The starting design is a helical minibinder of 85 residues that finds no well-defined seat on its target, a bacterial transcriptional regulator of the BadM/Rrf2 family. All structures and binding outcomes here are computed, and none has been measured.

Target sequence: MKLSAKSDYAARAVIGLARHYQTGESLRVEDLAEGQGIPPNYLVQILIELKSQQIVKSLRGKEGGYLLARPPAEISMADVLRCVHGQVFDSPALSDPLCPPELRAAWQKLQKAVDAAAESINFQQLLDQSVDKGKMYYI

Starting binder: GPDLETIEELYAAYAREHPDEARDNRAFLAFVKRYARENGLDPDDDDRIIVAYVRIQIATGQASDKLRRDFEAFLAENGDRLFLN

The predicted pose of the binder on its target:
Amino acid sequence: MKLSAKSDYAARAVIGLARHYQTGESLRVEDLAEGQGIPPNYLVQILIELKSQQIVKSLRGKEGGYLLARPPAEISMADVLRCVHGQVFDSPALSDPLCPPELRAAWQKLQKAVDAAAESINFQQLLDQSVDKGKMYYI
Amino acid sequence: GPDLETIEELYAAYAREHPDEARDNRAFLAFVKRYARENGLDPDDDDRIIVAYVRIQIATGQASDKLRRDFEAFLAENGDRLFLN
Repeated sequence: MKLSAKSDYAARAVIGLARHYQTGESLRVEDLAEGQGIPPNYLVQILIELKSQQIVKSLRGKEGGYLLARPPAEISMADVLRCVHGQVFDSPALSDPLCPPELRAAWQKLQKAVDAAAESINFQQLLDQSVDKGKMYYI
Repeated sequence: GPDLETIEELYAAYAREHPDEARDNRAFLAFVKRYARENGLDPDDDDRIIVAYVRIQIATGQASDKLRRDFEAFLAENGDRLFLN
């Protein structure tokens, strides 16, 4: 398994939008690209994919932009990876009839562990980790 | 001008004409916004920028089956018409 730069950029796009979810503020493509360090050619394609899977939505018009379609707590890392990568864990051995059955079972066990880990990470958790570093020291 | 076949080639031609902008990631969006304006799409509407991007990909033969399906879902969610030329 090798995660692509596109997968990292997609996760950056979602976390950037998540920071504005509570205010309901939409972000322009240019602002999201600049703020998250995402090359715009990747971001345009990523937004098409994220919207097609109802992770993001857009507001049309000059005053519009992009925002999350559902709460950050309901968006997992697995959702984002499947959207832009296709599969979280992908090995040719899983579909090879010549792979020994005991080895295939080991690969399936690893696949399930990776999928479960990715599903356990949601974007509210990631936001809370960022906010905790910046705000939890006020007493 | 040159015989251009891909979005990458179209963008490279634009970047050659605008070298300072090409060092900035915003040059890609400026290129797509120019295309949108020239094709009757409001370049200040980010959804029209997405339409412009997909039209360029189709016109250059770069639109995959996945891109077409994702774009159809994109249009349906917005209530836009599905036919593209």

Mutations are always in the binder. Each mutant is built on and compared with the incumbent, the best design so far.

The first mutant, Glu5→Met + Arg48→Ala + Ile50→Val, is predicted to improve binding and becomes the incumbent. A pose emerges in which Val50, on the binder's third helix, nestles against target Val44, Ile48 and Tyr66. Neither Met5 nor Ala48 holds a lasting contact. Valine plausibly fits this hydrophobic patch well, though the three mutations share the credit.

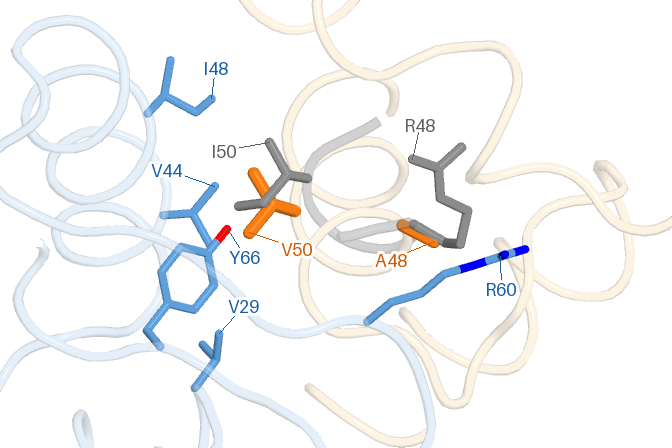
Ile50→Val and Arg48→Ala near target Val44, Ile48 and Tyr66, with old side chains gray, new ones orange and target residues blue. Here and below, any dashes link polar atoms that lie close in one sampled model; only those that persist from model to model count as bonds in the text.

With Val50→Phe, predicted affinity falls sharply. The pose that held valine against target Val44, Ile48 and Tyr66 is no longer reliable. Phenylalanine is also hydrophobic, so its bulk is the likely problem.

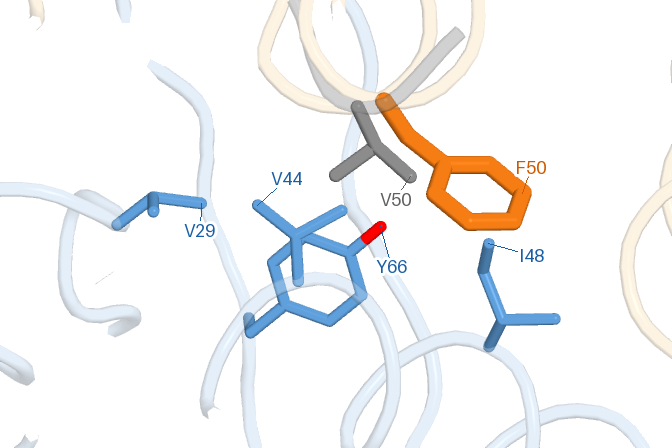
Val50→Phe overlaid on the earlier pose, beside target Val44, Ile48 and Tyr66.

Leu29→Gln is predicted to weaken binding. Leucine, on the binder's second helix, rests against target Glu30, whereas the mutant has no settled placement. A nonpolar side chain seems useful even here, perhaps because glutamate has a hydrocarbon stem to lean on.

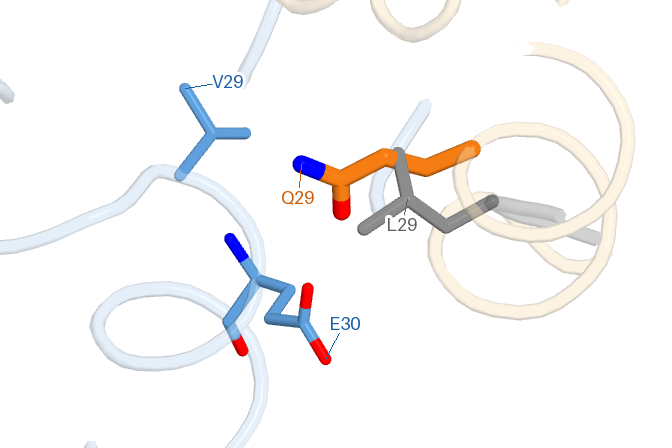
Leu29→Gln overlaid on the earlier pose, near target Val29 and Glu30.

Lys33→Arg raises predicted affinity and is carried forward. Arginine preserves the salt bridge to target Glu30, despite approaching the like charge of target Arg28. Its broad guanidinium group may hold the carboxylate better. The surroundings shift too: binder Asn25 gains a hydrogen bond to the target's Ile38 backbone, and binder Arg26 trades target Glu34 for Asp31, while binder Asp44 and Asp45 lose bonds to the backbone of target Lys62 and Gly61.

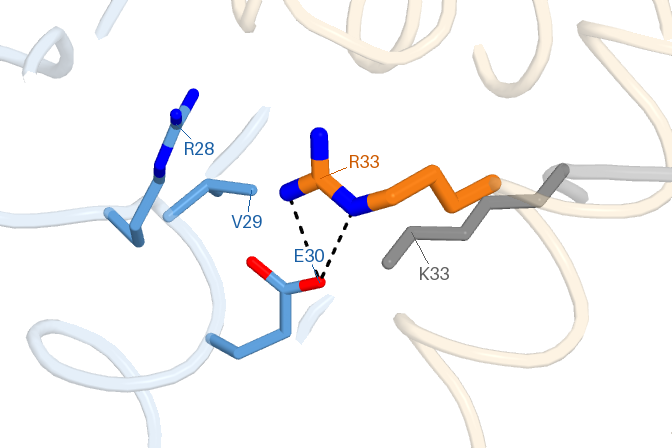
Lys33→Arg with target Arg28, Val29 and Glu30.

Asp46→Pro + Ile56→Phe + Asp70→Asn is predicted to impair binding. Asp46, at the start of the third helix, forms a salt bridge with target Arg28 and a hydrogen bond to the Val29 backbone. Proline instead lies against target Leu59, Gly65 and Tyr66. Asn70 hydrogen-bonds to target Glu49, and position 56 stays out of steady contact. Binder Asn25 loses its backbone bond and Phe28 leaves target Pro40, which may outweigh the gains.

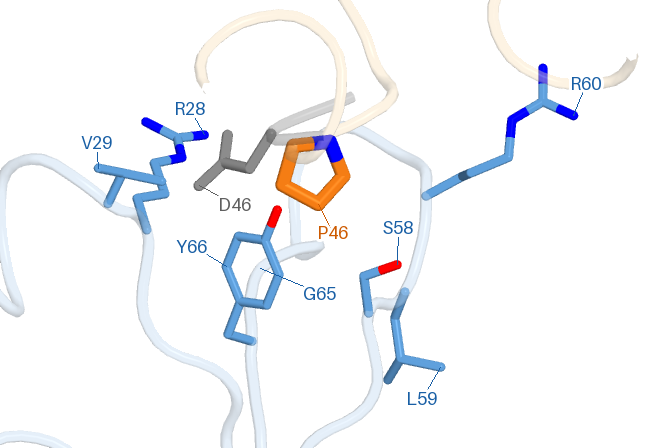
Asp46→Pro among target Arg28, Leu59, Gly65 and Tyr66.

For Leu29→Ile + Arg33→Glu + Asp46→Asn, predicted affinity drops steeply, and no dependable pose remains. Glu33 would face target Glu30 with the same charge, and neutral Asn46 cannot keep the salt bridge to target Arg28. Either could matter more than the conservative change at 29.

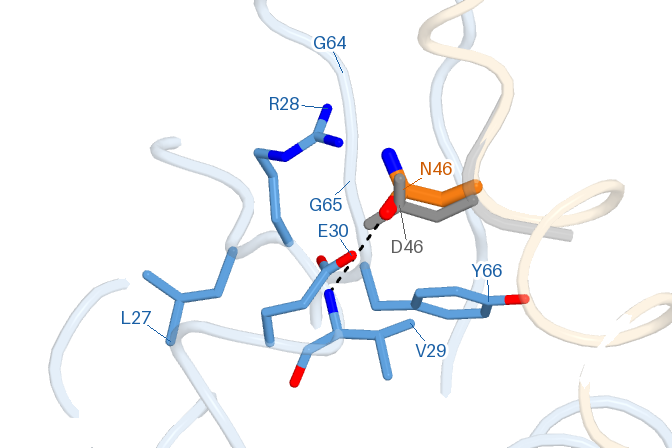
Asp46→Asn near target Arg28, Val29, Glu30 and Tyr66.

Asp45→Gln + Tyr53→Val + Arg81→Gln is predicted to weaken binding greatly. The incumbent's Tyr53 spreads over target Pro40, Asn41 and Val44, a surface valine is probably too small to cover. Asp45 lies against target Arg60, while Arg81 sits near positive target residues. With the mutant's placement uncertain, these effects cannot be separated.

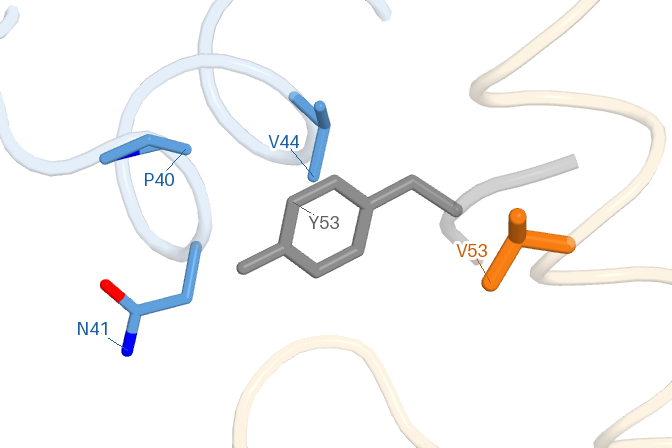
Tyr53→Val overlaid on the earlier pose, facing target Pro40, Asn41 and Val44.

Asp46→Lys + Val50→Asn + Val54→Leu brings a large fall in predicted affinity and leaves the pose unresolved. Lysine reverses the charge that paired with target Arg28, asparagine puts an amide on the hydrophobic patch, and leucine adds bulk where Val54 meets target Val44. Each is a plausible cost.

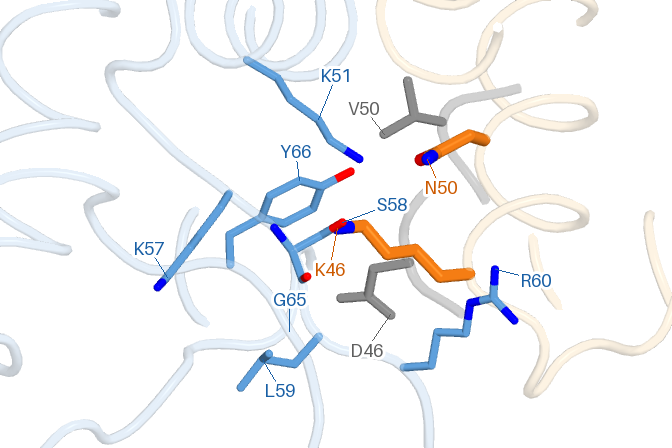
Asp46→Lys and Val50→Asn overlaid on the earlier pose, near target Lys51, Leu59, Arg60 and Tyr66.

Arg26→Gly + Ala30→Glu + Val50→Thr is predicted to impair binding severely. Threonine, shaped like valine, keeps its contacts with target Val44 and Ile48 and adds a hydrogen bond to Tyr66. The damage may lie in the second helix: glycine gives up the salt bridge to target Asp31 and favors helices poorly, and the new glutamate grazes target Glu30. Binder Asn25 and Phe28 lose contacts as well.

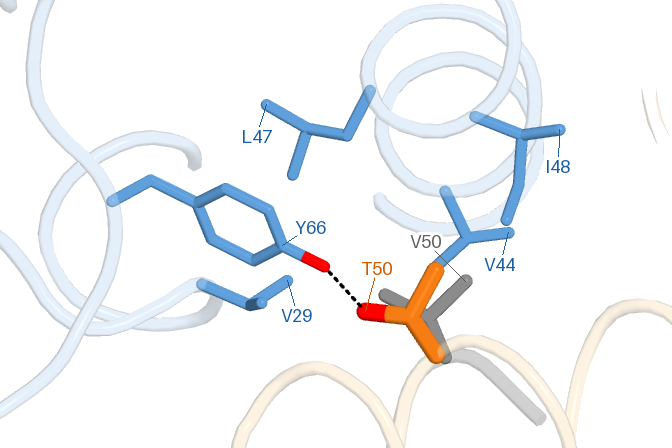
Val50→Thr beside target Val44, Ile48 and Tyr66.

With Asp70→Asn alone, predicted affinity falls. Locally the exchange looks attractive, since a like-charge approach from the fourth helix to target Glu49 becomes a hydrogen bond. Yet binder Asn25 again releases the target's Ile38 backbone, and Phe28 leaves Pro40. A local gain can apparently be offset by a shift elsewhere.

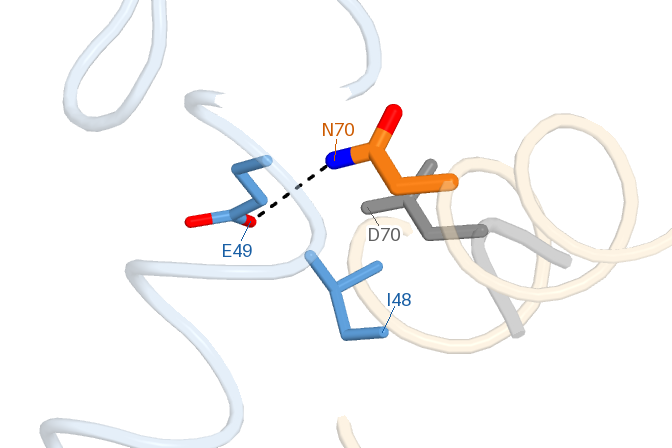
Asp70→Asn next to target Ile48 and Glu49.

Asp44→Glu + Val50→Arg + Tyr53→Thr is predicted to weaken binding drastically, with no clear pose surviving. Arginine brings a long, charged chain to target Val44 and Ile48, while threonine removes the neighboring aromatic cover. Glutamate also lengthens a loop residue fitted against target Gly61 and Lys62.

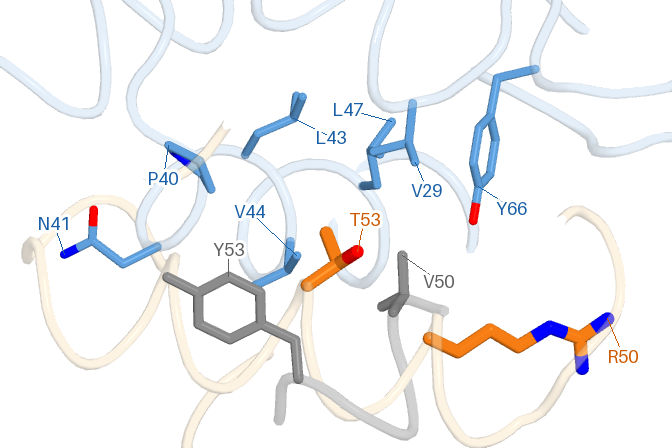
Val50→Arg and Tyr53→Thr overlaid on the earlier pose, near target Pro40, Val44 and Tyr66.

Predicted affinity falls far with Asn25→Gln + Arg26→Asp + Asp70→Ile. The longer Gln25 still touches target Pro40 but loses Ala33 and the bond to the Ile38 backbone. Asp26 forfeits the salt bridge to target Asp31, and Ile70 only brushes target Ile48, Glu49 and Ser52. The second helix seems to need both reach and charge matched.

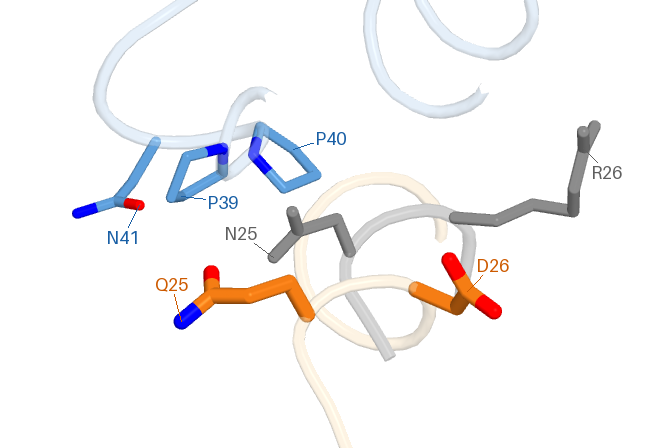
Asn25→Gln and Arg26→Asp near target Pro39, Pro40 and Asn41, with the old binder overlaid on the new pose.

Asn25→Lys + Asp46→Glu + Arg81→Phe is predicted to impair binding heavily, and the binder has no trustworthy placement. Lysine replaces the short amide that reaches the target's Ile38 backbone. Glutamate keeps the charge at 46 but may overshoot target Arg28 and Val29. Any relief from removing Arg81 near target Lys51 and Arg60 is not enough.

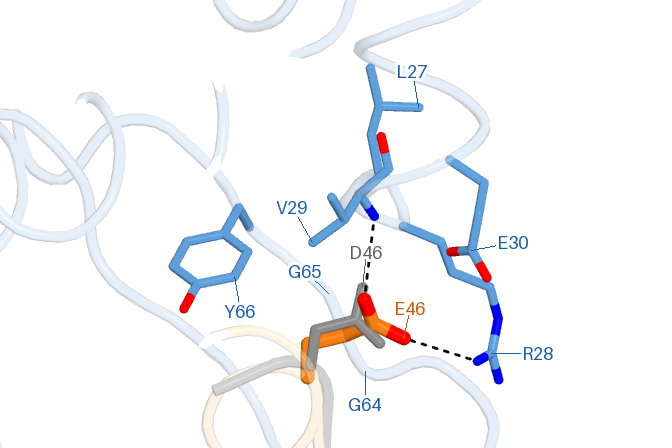
Asp46→Glu near target Arg28, Val29, Glu30 and Tyr66.

Arg26→Lys + Asp44→Trp + Asp47→Leu sharply lowers predicted affinity and unsettles the pose. Asp47 makes a salt bridge with target Lys51 and hydrogen bonds to Ser58 and Tyr66, none of which a leucine side chain can supply. Tryptophan may also crowd the target's Gly61 loop, while Lys26 at least preserves its charge.

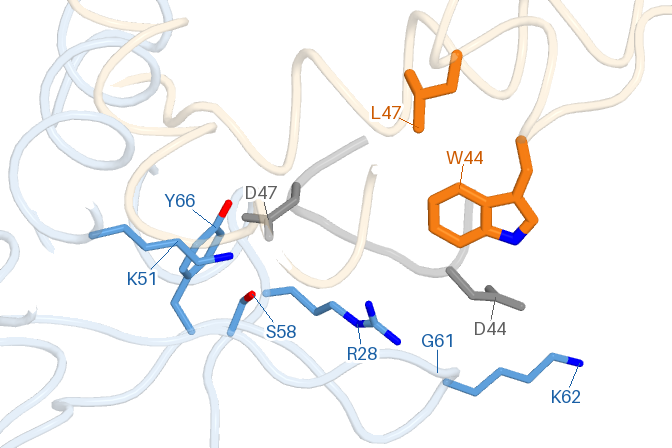
Asp44→Trp and Asp47→Leu overlaid on the earlier pose, near target Lys51, Ser58, Gly61 and Tyr66.

Asn25→Lys + Asp46→Glu + Leu67→Pro is predicted to weaken binding markedly, again without a defined pose. The repeated pair at 25 and 46 comes under suspicion, but proline could also kink the fourth helix where Leu67 rests on target Gln45.

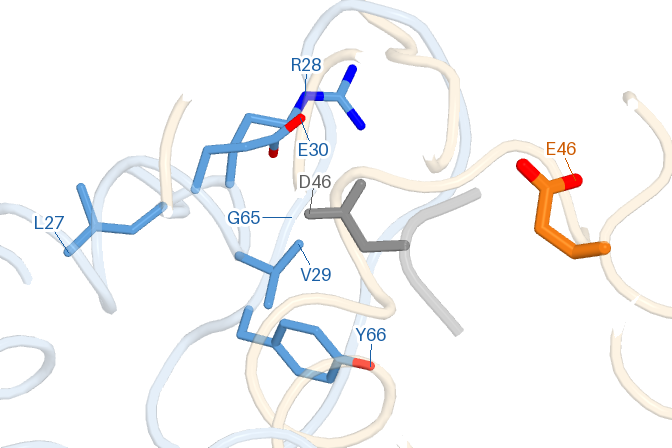
Asp46→Glu overlaid on the earlier pose, near target Arg28, Val29 and Tyr66.

Under Arg26→Asp + Leu29→Ile + Ala73→Asn, predicted affinity plunges. Asp26 again loses hold of the target, probably because Glu30 and Asp31 there repel it. Ile29 retains target Glu30 but not Val29 or Pro40, and binder Asn25 loses its backbone bond. Position 73 has no regular partner before or after.

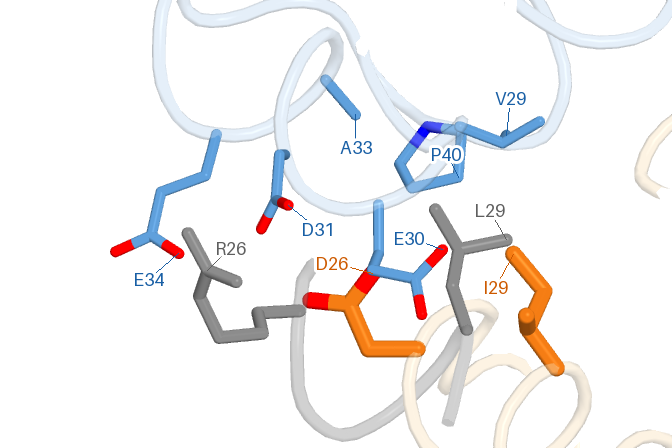
Leu29→Ile and Arg26→Asp near target Val29, Glu30, Asp31 and Pro40.

Asp46→Pro + Lys66→Glu + Asp70→Asn is predicted to strengthen binding, making it the new incumbent. Proline, well suited to a helix start, again meets target Leu59, Gly65 and Tyr66, and Asn70 bonds to target Glu49. This time binder Asn25 and Phe28 keep their contacts. Glu66 escapes repulsion from target Lys6 but turns a salt bridge with Glu49 into a like-charge pairing, so the contacts do not fully explain the gain. The earlier Pro46 and Asn70 mutant carried Phe56 and lacked Glu66, and either difference could matter.

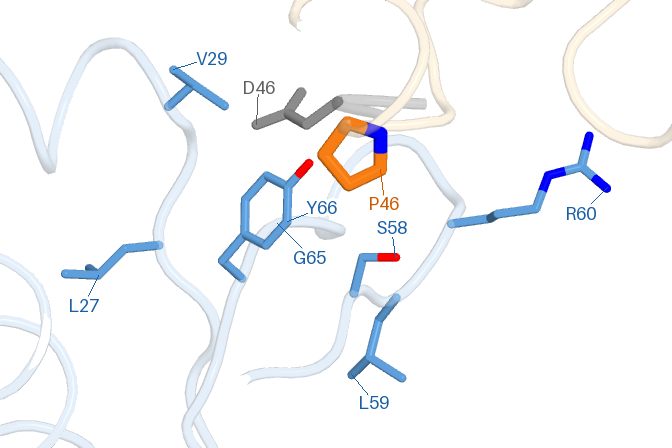
Asp46→Pro beside target Leu59, Gly65 and Tyr66.

Val50→Thr + Asn78→Asp + Arg81→Tyr is predicted to impair binding badly, and the pose becomes uncertain. Threonine adds a hydroxyl where valine contacts target Val44, Leu47 and Ile48. Asn78 hydrogen-bonds to target Lys51, which aspartate might also suit, and tyrosine removes a positive charge near that lysine. Charge alone therefore does not account for the result.

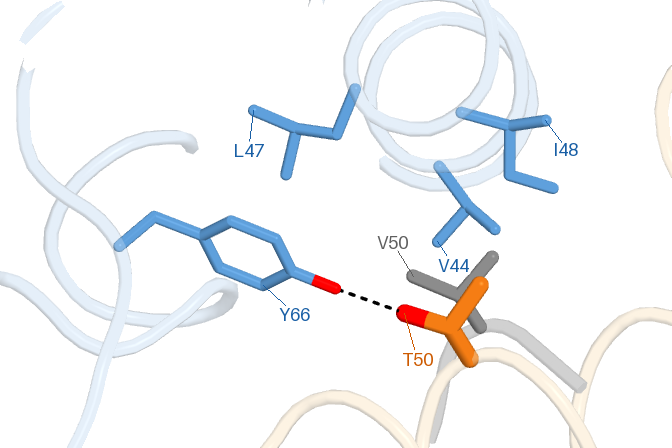
Val50→Thr among target Val44, Leu47, Ile48 and Tyr66.

With Glu9→Gln + Ala12→Asp + Leu29→Ile, predicted affinity rises, and the mutations are kept. Positions 9 and 12, in the first helix, have no steady target partner. Ile29 matches leucine's contacts with target Val29, Glu30 and Pro40, while binder Asn25 gains contact with target Ala33 and a hydrogen bond involving Glu34. The cause is not isolated, but isoleucine's earlier setbacks may have come from its companion mutations.

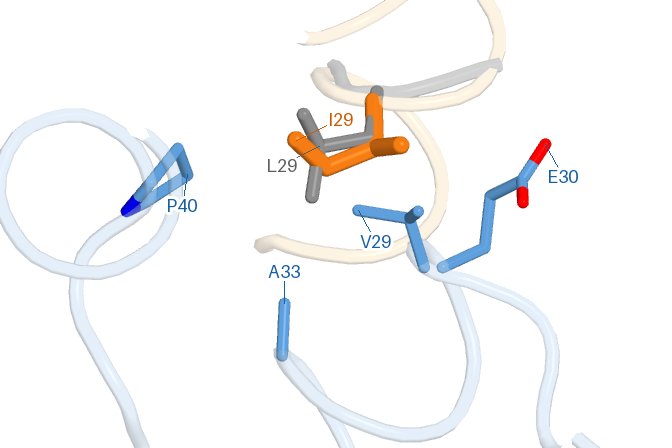
Leu29→Ile with target Val29, Glu30, Ala33 and Pro40.

This incumbent is the best design overall, with a confidently modelled interface and far stronger predicted binding than the start.

Final binder: GPDLMTIEQLYDAYAREHPDEARDNRAFIAFVRRYARENGLDPDDPDAIVVAYVRIQIATGQASDELRRNFEAFLAENGDRLFLN

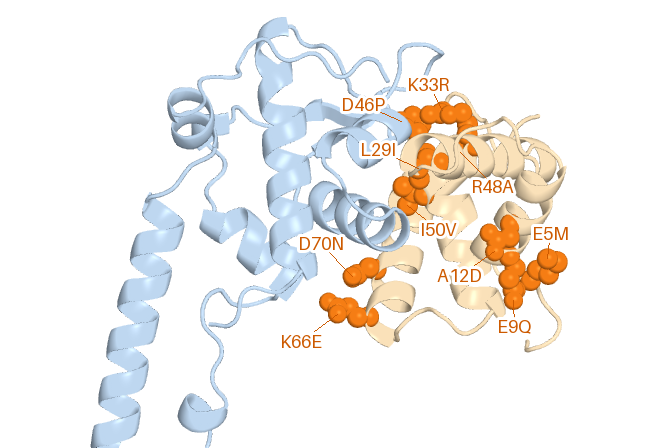
The final complex, with the target pale blue, the binder pale orange and side chains that differ from the start as orange spheres.

The predictions favor a compact hydrophobic center on this target: binder Val50 against target Val44, Leu47 and Ile48, flanked by Val54 and the aromatic Tyr53. Along the second helix, they favor a short amide at 25 for the target's Ile38 backbone, nonpolar residues at 28 and 29 by Pro40, and arginines at 26 and 33 facing target Asp31 and Glu30. The best design also keeps binder Asp44 against the target's Gly61 loop and Asp47 bonded to target Lys51, Ser58 and Tyr66. Pro46 and Asn70 are favored only in the right combination.

The predictions argue against bulk at binder position 50 and glutamine at 29. Less directly, since these came in combinations, they disfavor polar or charged residues at 50, small ones at 53, acids at 26 or 33, longer side chains at 25 and the loss of Asp47.